A binder for this site on a bacterial MaoC family dehydratase had to cover a chemically mixed surface, where aromatic and aliphatic side chains lay among charged groups and exposed loop backbone. Burying nonpolar atoms is generally favorable, but a polar group stripped of water needs a new partner.

Target sequence: MADFYFDDFTKGDSFSSPGMTVTESQIIDFAMRYDPQSFHTNVEAGEKSIFGGLVASGIHTVALTFRLLLMTGMLDNNLGSPGFDEMRWLKPVRPGDTLYATAEVLGTSPSKKHLDRGTVRFRYSARNQHGDEVFSVVGIQILRRRME

The starting binder was a helical protein of 94 residues: GMSPAEKQAYLDQLLLKLVAEFEVWQAKKFAAEQNPGDKKLEKQLRKADKKLRRAMPKFMELFLVVVSGLDEALEAVLELIAEDDAADAASDDD

Predicted starting complex, target first:
Amino acid sequence: MADFYFDDFTKGDSFSSPGMTVTESQIIDFAMRYDPQSFHTNVEAGEKSIFGGLVASGIHTVALTFRLLLMTGMLDNNLGSPGFDEMRWLKPVRPGDTLYATAEVLGTSPSKKHLDRGTVRFRYSARNQHGDEVFSVVGIQILRRRME
Amino acid sequence: GMSPAEKQAYLDQLLLKLVAEFEVWQAKKFAAEQNPGDKKLEKQLRKADKKLRRAMPKFMELFLVVVSGLDEALEAVLELIAEDDAADAASDDD
């Protein structure tokens, strides 16, 4: 079991998730619940659309990225995020794609006000099975420090 | 603290709001791309972008709480949201 505290992150560190295959039924189920646009719910409409096929909601891609990042254990001592920056949706996610998430540490800053925590700036990315980046964001996480 | 059912209901509502804000952002981005240099469209895109960027951390932290059960993260997120909303209200001018 990974047990990552603020103290375990150094600029340049990289974390990689296992893969997760996204199915047609998952795409339609998410969209029917939260984002019922035709190109997310109807295969025929997707094929006639500018996407040329059924595609996942952009917000579904974000949720998948975060779920993959949880599988790394890097967020186990996360206390919260004050902000996100540079959000990019770069390629659609399609039925049968396998997504992988990575996180790169861009920098760390111990808190002078709160000795029990610090901030880590990450670049989060999701890539498909071809290595194509589908989503990226810069996230700032407040992480608990190891006591002792 | 919130019960698991209350957390899930709040996450569902946040997802619906986030999708709506994302759709507005996409529409404004498309319009601005089709009309380069239009200051009204550029302002609309910046406003939509700000709303989306503000909502994304809230979504992430609530999603993490619901999926992993990290109740302390929820309280921290709510405090950060309250502080951020107050700061943006003070600086939200033309």

All structures and outcomes here were computed, and none was measured. Each design was made from the current lead, the best design up to that point, and compared with it.

With Phe22His + Arg53Lys, the binder was predicted to grip the target far worse. In helix 1, Phe22 had rested against the target's Gly58, Ile59 and Trp89, and histidine lost Gly58. In helix 2, lysine kept arginine's contact with target Met87, while Glu61 lost a hydrogen bond to target Gln141. A polar ring in a nonpolar patch was the likelier cause, although neither substitution was tested alone.

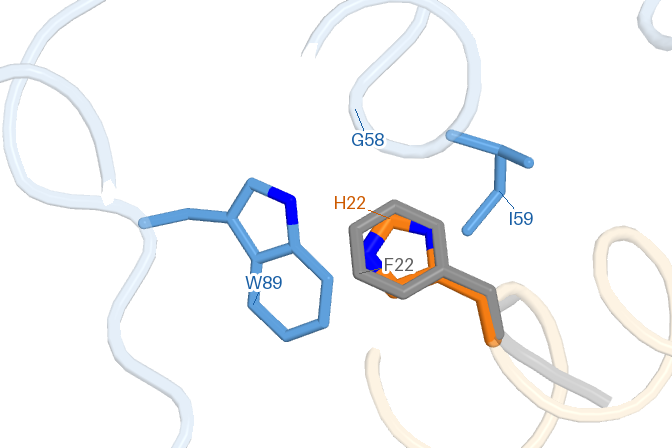
Phe22His is shown with the old side chain in gray, the new one in orange, and target Gly58, Ile59 and Trp89 in blue. In every panel, a dashed line is a polar contact in that particular model; the text counts only contacts that most of the models share.

Leu15Thr was flagged as probably tighter than the starting binder in the prediction, and became the current lead. The smaller side chain in helix 1 still lay against target Phe30 and Tyr34. Farther away, Ser68 gained contact with target Leu70, while Met56 and Met60 each lost an aromatic neighbor. These shifts did not clearly explain the gain.

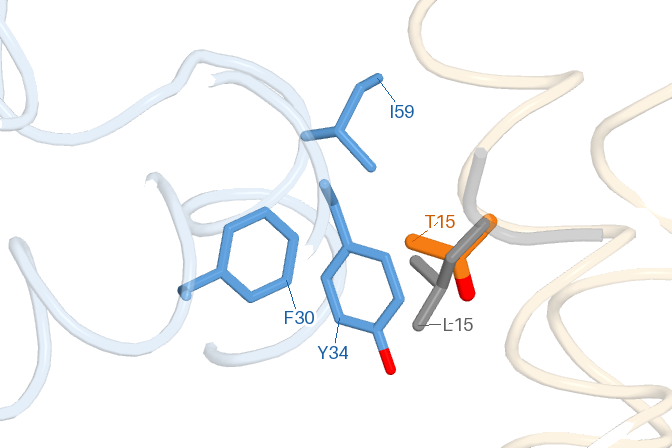
Leu15Thr is shown beside target Phe30, Tyr34 and Ile59.

The Phe59Val variant was modelled as a far weaker binder than the current lead. Phe59, in helix 2, had leaned on target Phe66, and with valine the binder could no longer be placed reliably. The large ring may have supported both the interface and the binder's own fold.

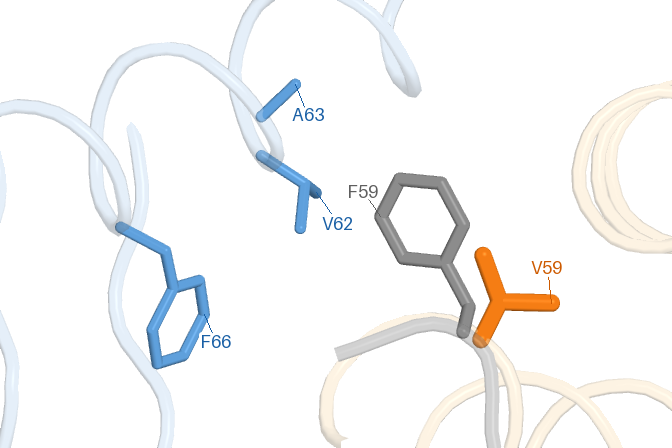
Phe59Val is shown with target Val62, Ala63 and Phe66.

For Asp84Val, the computed effect on binding was unfavorable. The aspartate in helix 3 had made no lasting contact, whereas valine reached target Pro82 and Ile142. Added nonpolar contact would ordinarily help, so the contacts left the loss unexplained.

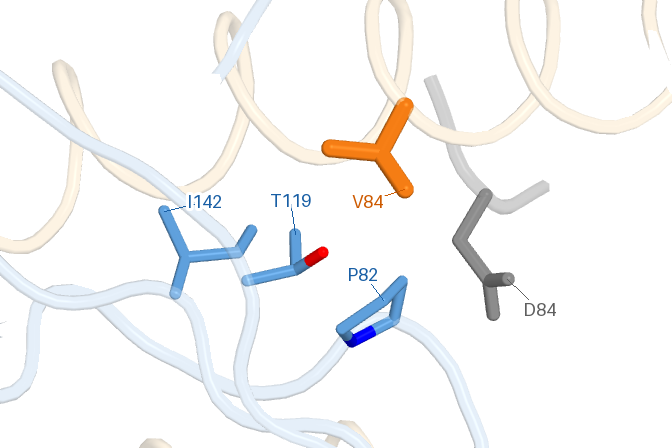
Asp84Val is shown near target Pro82, Thr119 and Ile142, with the old binder laid onto the new pose.

Predicted affinity after Glu23His + Met60Val turned out higher, and both substitutions were carried forward. In helix 1, Glu23 had hydrogen-bonded to target Gln37 but held its negative charge close to target Asp35. Histidine hydrogen-bonded to both. In helix 2, Val60 kept methionine's contacts with target Phe66 and Phe84 and gave up Gln141. Relief of charge repulsion was a plausible explanation, but the two contributions could not be separated.

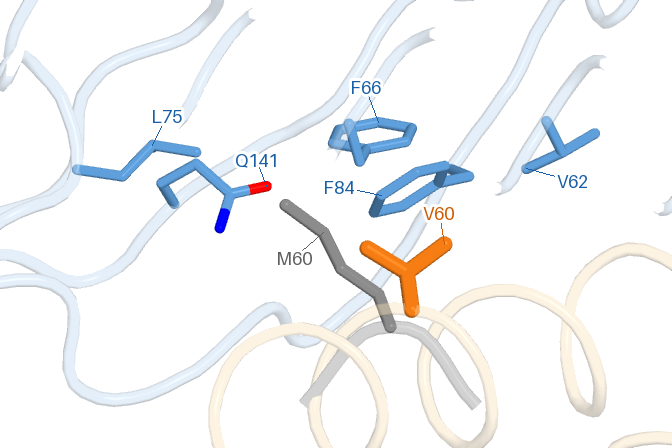
Met60Val is shown among target Val62, Phe66, Leu75, Phe84 and Gln141.

With Leu70Tyr, the binder was expected to hold the target about as well as before, and the lead stood. The binder's Leu70, in a loop, had touched target Asp76, while tyrosine only grazed target Asp76 and Asn77. This polar edge apparently offered a larger ring little to bury itself against.

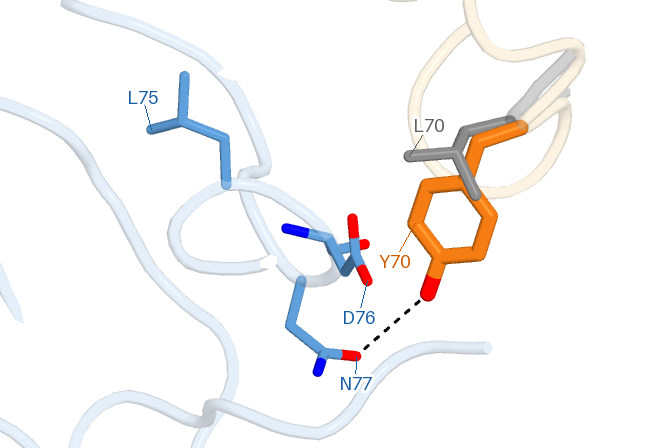
Leu70Tyr is shown near target Leu75, Asp76 and Asn77.

Leu16Trp was flagged as probably indistinguishable from the current lead in predicted binding. Tryptophan preserved the helix 1 contact with target Tyr34 and added a hydrogen bond to the backbone of target Arg33. Neighboring Thr15 lost touch with target Phe30, perhaps offsetting the new bond.

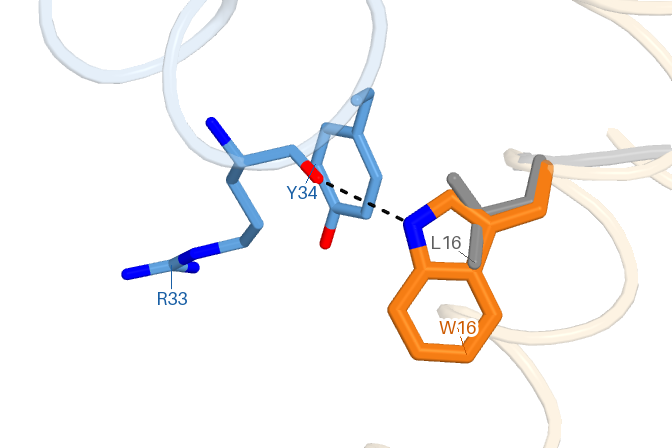
Leu16Trp is shown beside target Arg33 and Tyr34.

The Asp12Leu variant was predicted to be a much weaker binder. Asp12, in helix 1, had both touched and hydrogen-bonded to target Tyr34, and the leucine variant yielded no dependable bound arrangement. A leucine side chain cannot accept a hydrogen bond, which suggested that this polar link helped to position the helix.

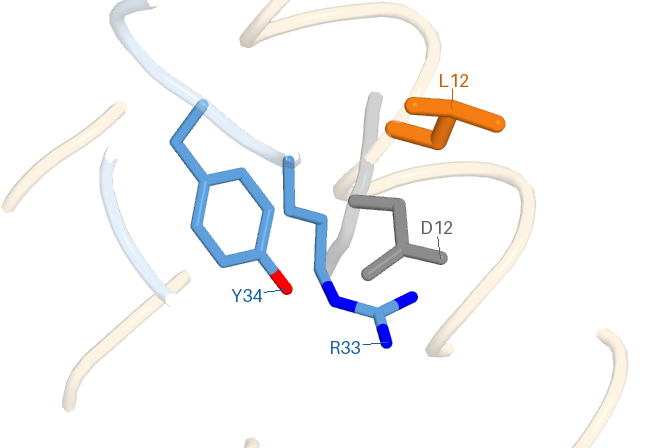
Asp12Leu is shown with target Arg33 and Tyr34.

The computed verdict on Leu52Tyr + Leu64Ala, both in helix 2, was strongly unfavorable. Tyrosine retained the contacts with target Met87 and Trp89. Leu64 had spanned target Phe66, Leu70 and Leu75, of which alanine reached only Leu70, and the binder's His23 also lost its bond to target Gln37. An underfilled nonpolar patch could have been responsible, though tyrosine's bulk could not be ruled out.

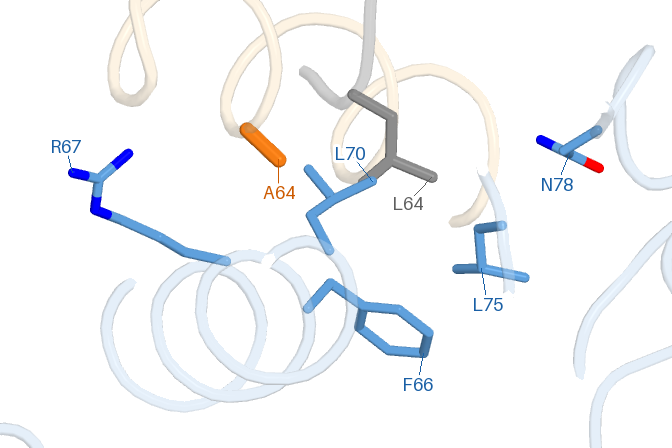
Leu64Ala is shown among target Phe66, Arg67, Leu70, Leu75 and Asn78.

Modelled affinity following Asp84Leu was higher, making this design the current lead. Where aspartate had lacked a steady partner, leucine just brushed target Pro82, and the binder's Leu80 settled against the same proline. Because valine had fared worse here, removing the charge was not a sufficient explanation. Leucine suits a helix better than beta-branched valine does, and may have seated helix 3 more favorably.

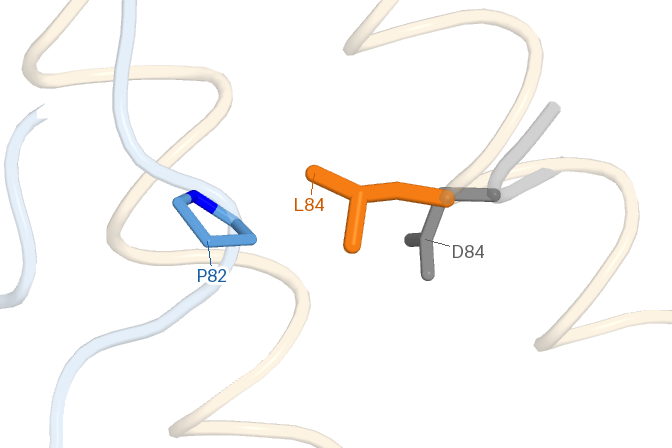
Asp84Leu is shown beside target Pro82.

With Leu62Val, the predicted grip stayed about the same. Neither side chain at this helix 2 position engaged the target consistently, so there was probably little to gain or lose.

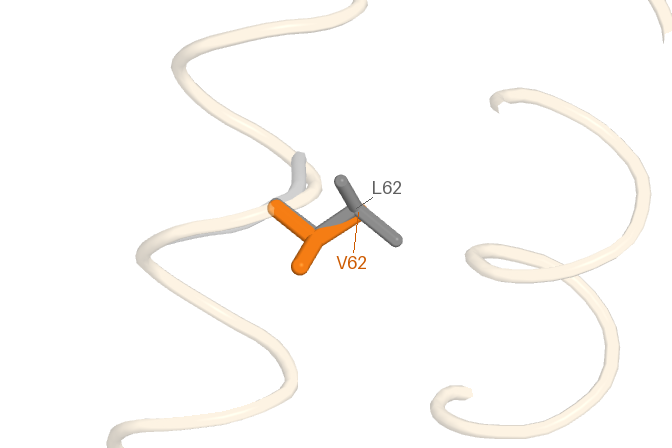
Leu62Val is shown with no target residue close enough to be drawn.

Arg53Leu was flagged as probably level with the current lead in computed binding. Arginine had formed a salt bridge with target Asp85 and touched Met87, whereas leucine lay along target Phe84, Asp85 and Met87. Broader packing may have compensated for the lost charge pair.

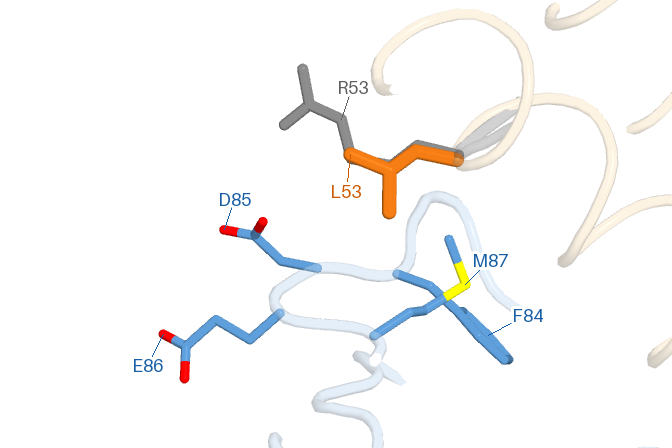
Arg53Leu is shown with target Phe84, Asp85, Glu86 and Met87.

The Glu61Ser variant was predicted to be a stronger binder and became the current lead. Glutamate, in helix 2, had hydrogen-bonded to target Asn78, Gln141 and the backbone of Ser81. Serine kept only the backbone bond, while Pro57 shifted onto target Pro82 and Val60 onto target Ser81. A short, neutral side chain may have fitted this loop better and avoided the cost of partly burying a charge, outweighing the lost bonds.

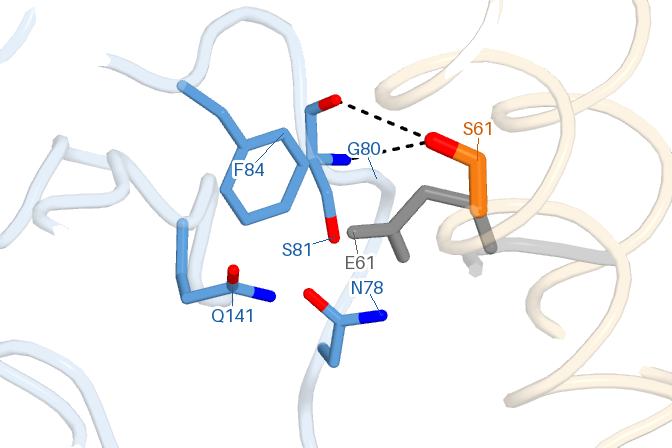
Glu61Ser is shown among target Asn78, Gly80, Ser81, Phe84 and Gln141.

For Leu52Met, the computed effect on binding was neutral. Methionine covered target Met87 and Trp89 just as leucine had, consistent with their similar size and nonpolar character.

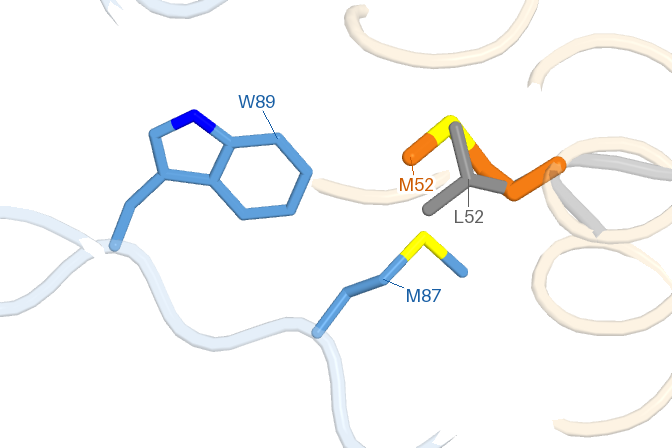
Leu52Met is shown beside target Met87 and Trp89.

Predicted affinity after Leu64Glu turned out essentially unchanged. Glutamate kept the contact with target Leu70 and exchanged those with target Phe66 and Leu75 for hydrogen bonds to target Asn78, Ser81 and Gln141. These bonds may have repaid the lost packing, as alanine's side chain could not have done.

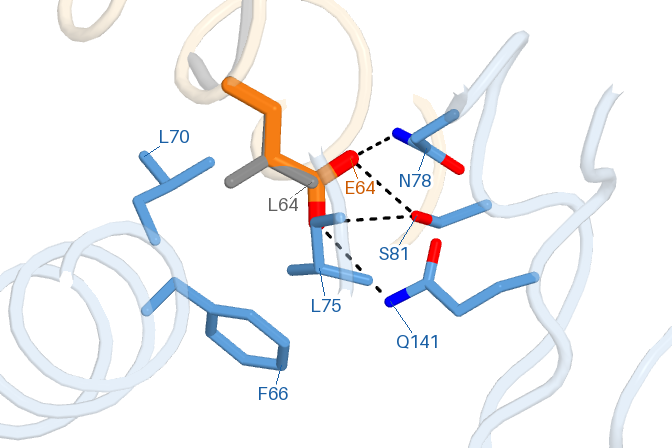
Leu64Glu is shown among target Phe66, Leu70, Leu75, Asn78, Ser81 and Gln141.

With Arg53Lys + Val67Glu, the binder was modelled as gripping about equally well. Lysine preserved the salt bridge to target Asp85 but left Met87. Farther along helix 2, Val67 had rested on target Arg67 and Leu70, and glutamate instead formed a salt bridge with that arginine. Exposed charge pairs compete with water, which may explain the lack of a net gain.

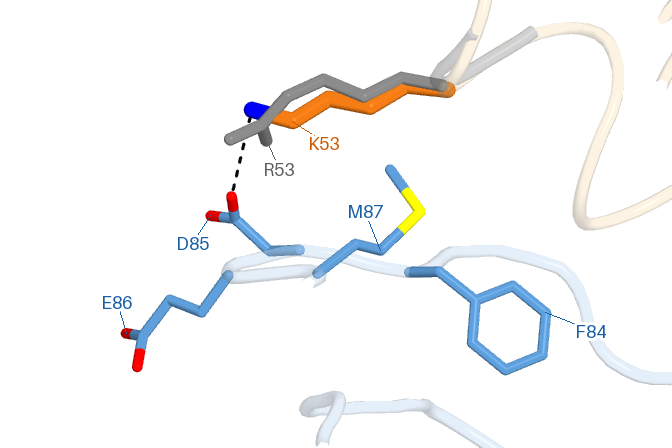
Arg53Lys is shown with target Phe84, Asp85, Glu86 and Met87.

Leu16Lys was flagged as probably no different from the current lead in predicted binding. Lysine lay against target Tyr34, as leucine and tryptophan had, suggesting that a stretch of nonpolar carbon was enough at this position.

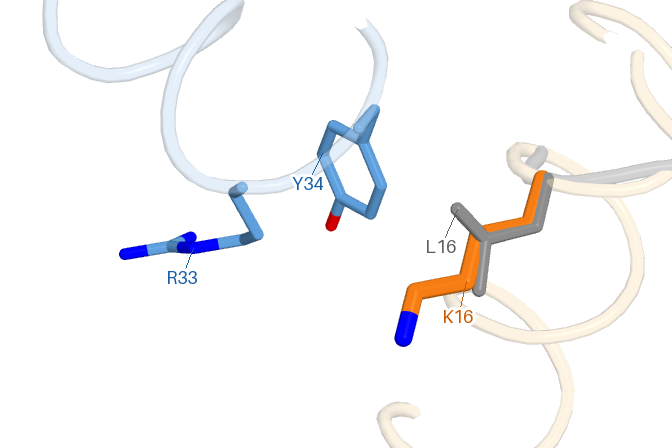
Leu16Lys is shown beside target Arg33 and Tyr34.

The best design overall carried Leu15Thr + Glu23His + Met60Val + Glu61Ser + Asp84Leu. It was predicted to bind far better than the starting binder, with a confidently modelled interface.

Its sequence was: GMSPAEKQAYLDQLTLKLVAEFHVWQAKKFAAEQNPGDKKLEKQLRKADKKLRRAMPKFVSLFLVVVSGLDEALEAVLELIAELDAADAASDDD

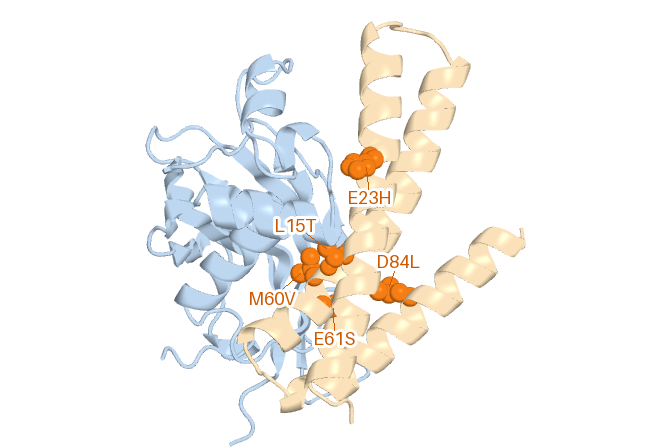
The whole final complex is shown with the target in pale blue, the binder in pale orange, and the side chains that differ from the start as orange spheres.

The predictions favored a binder with two helices of largely nonpolar contacts, positioned by a few polar ones. On helix 1, they favored Asp12 bonded to target Tyr34, Phe22 against target Ile59 and Trp89, and a hydrogen-bonding histidine at position 23 beside target Asp35, although the last two preferences rested on paired substitutions. On helix 2, nonpolar residues at 52, 56, 60 and 63 together covered target Phe66, Phe84, Met87 and Trp89. Position 61 suited a small polar group facing the backbone of target Ser81, and position 64 accepted side chains long enough either to pack or to hydrogen-bond. Threonine was preferred at binder position 15 and leucine at 84, while 16, 53, 62 and 70 tolerated the alternatives tried. The predictions argued against leucine in place of Asp12 and valine at binder positions 59 or 84, and more tentatively against a polar ring at 22, alanine at 64 or a negative charge beside target Asp35.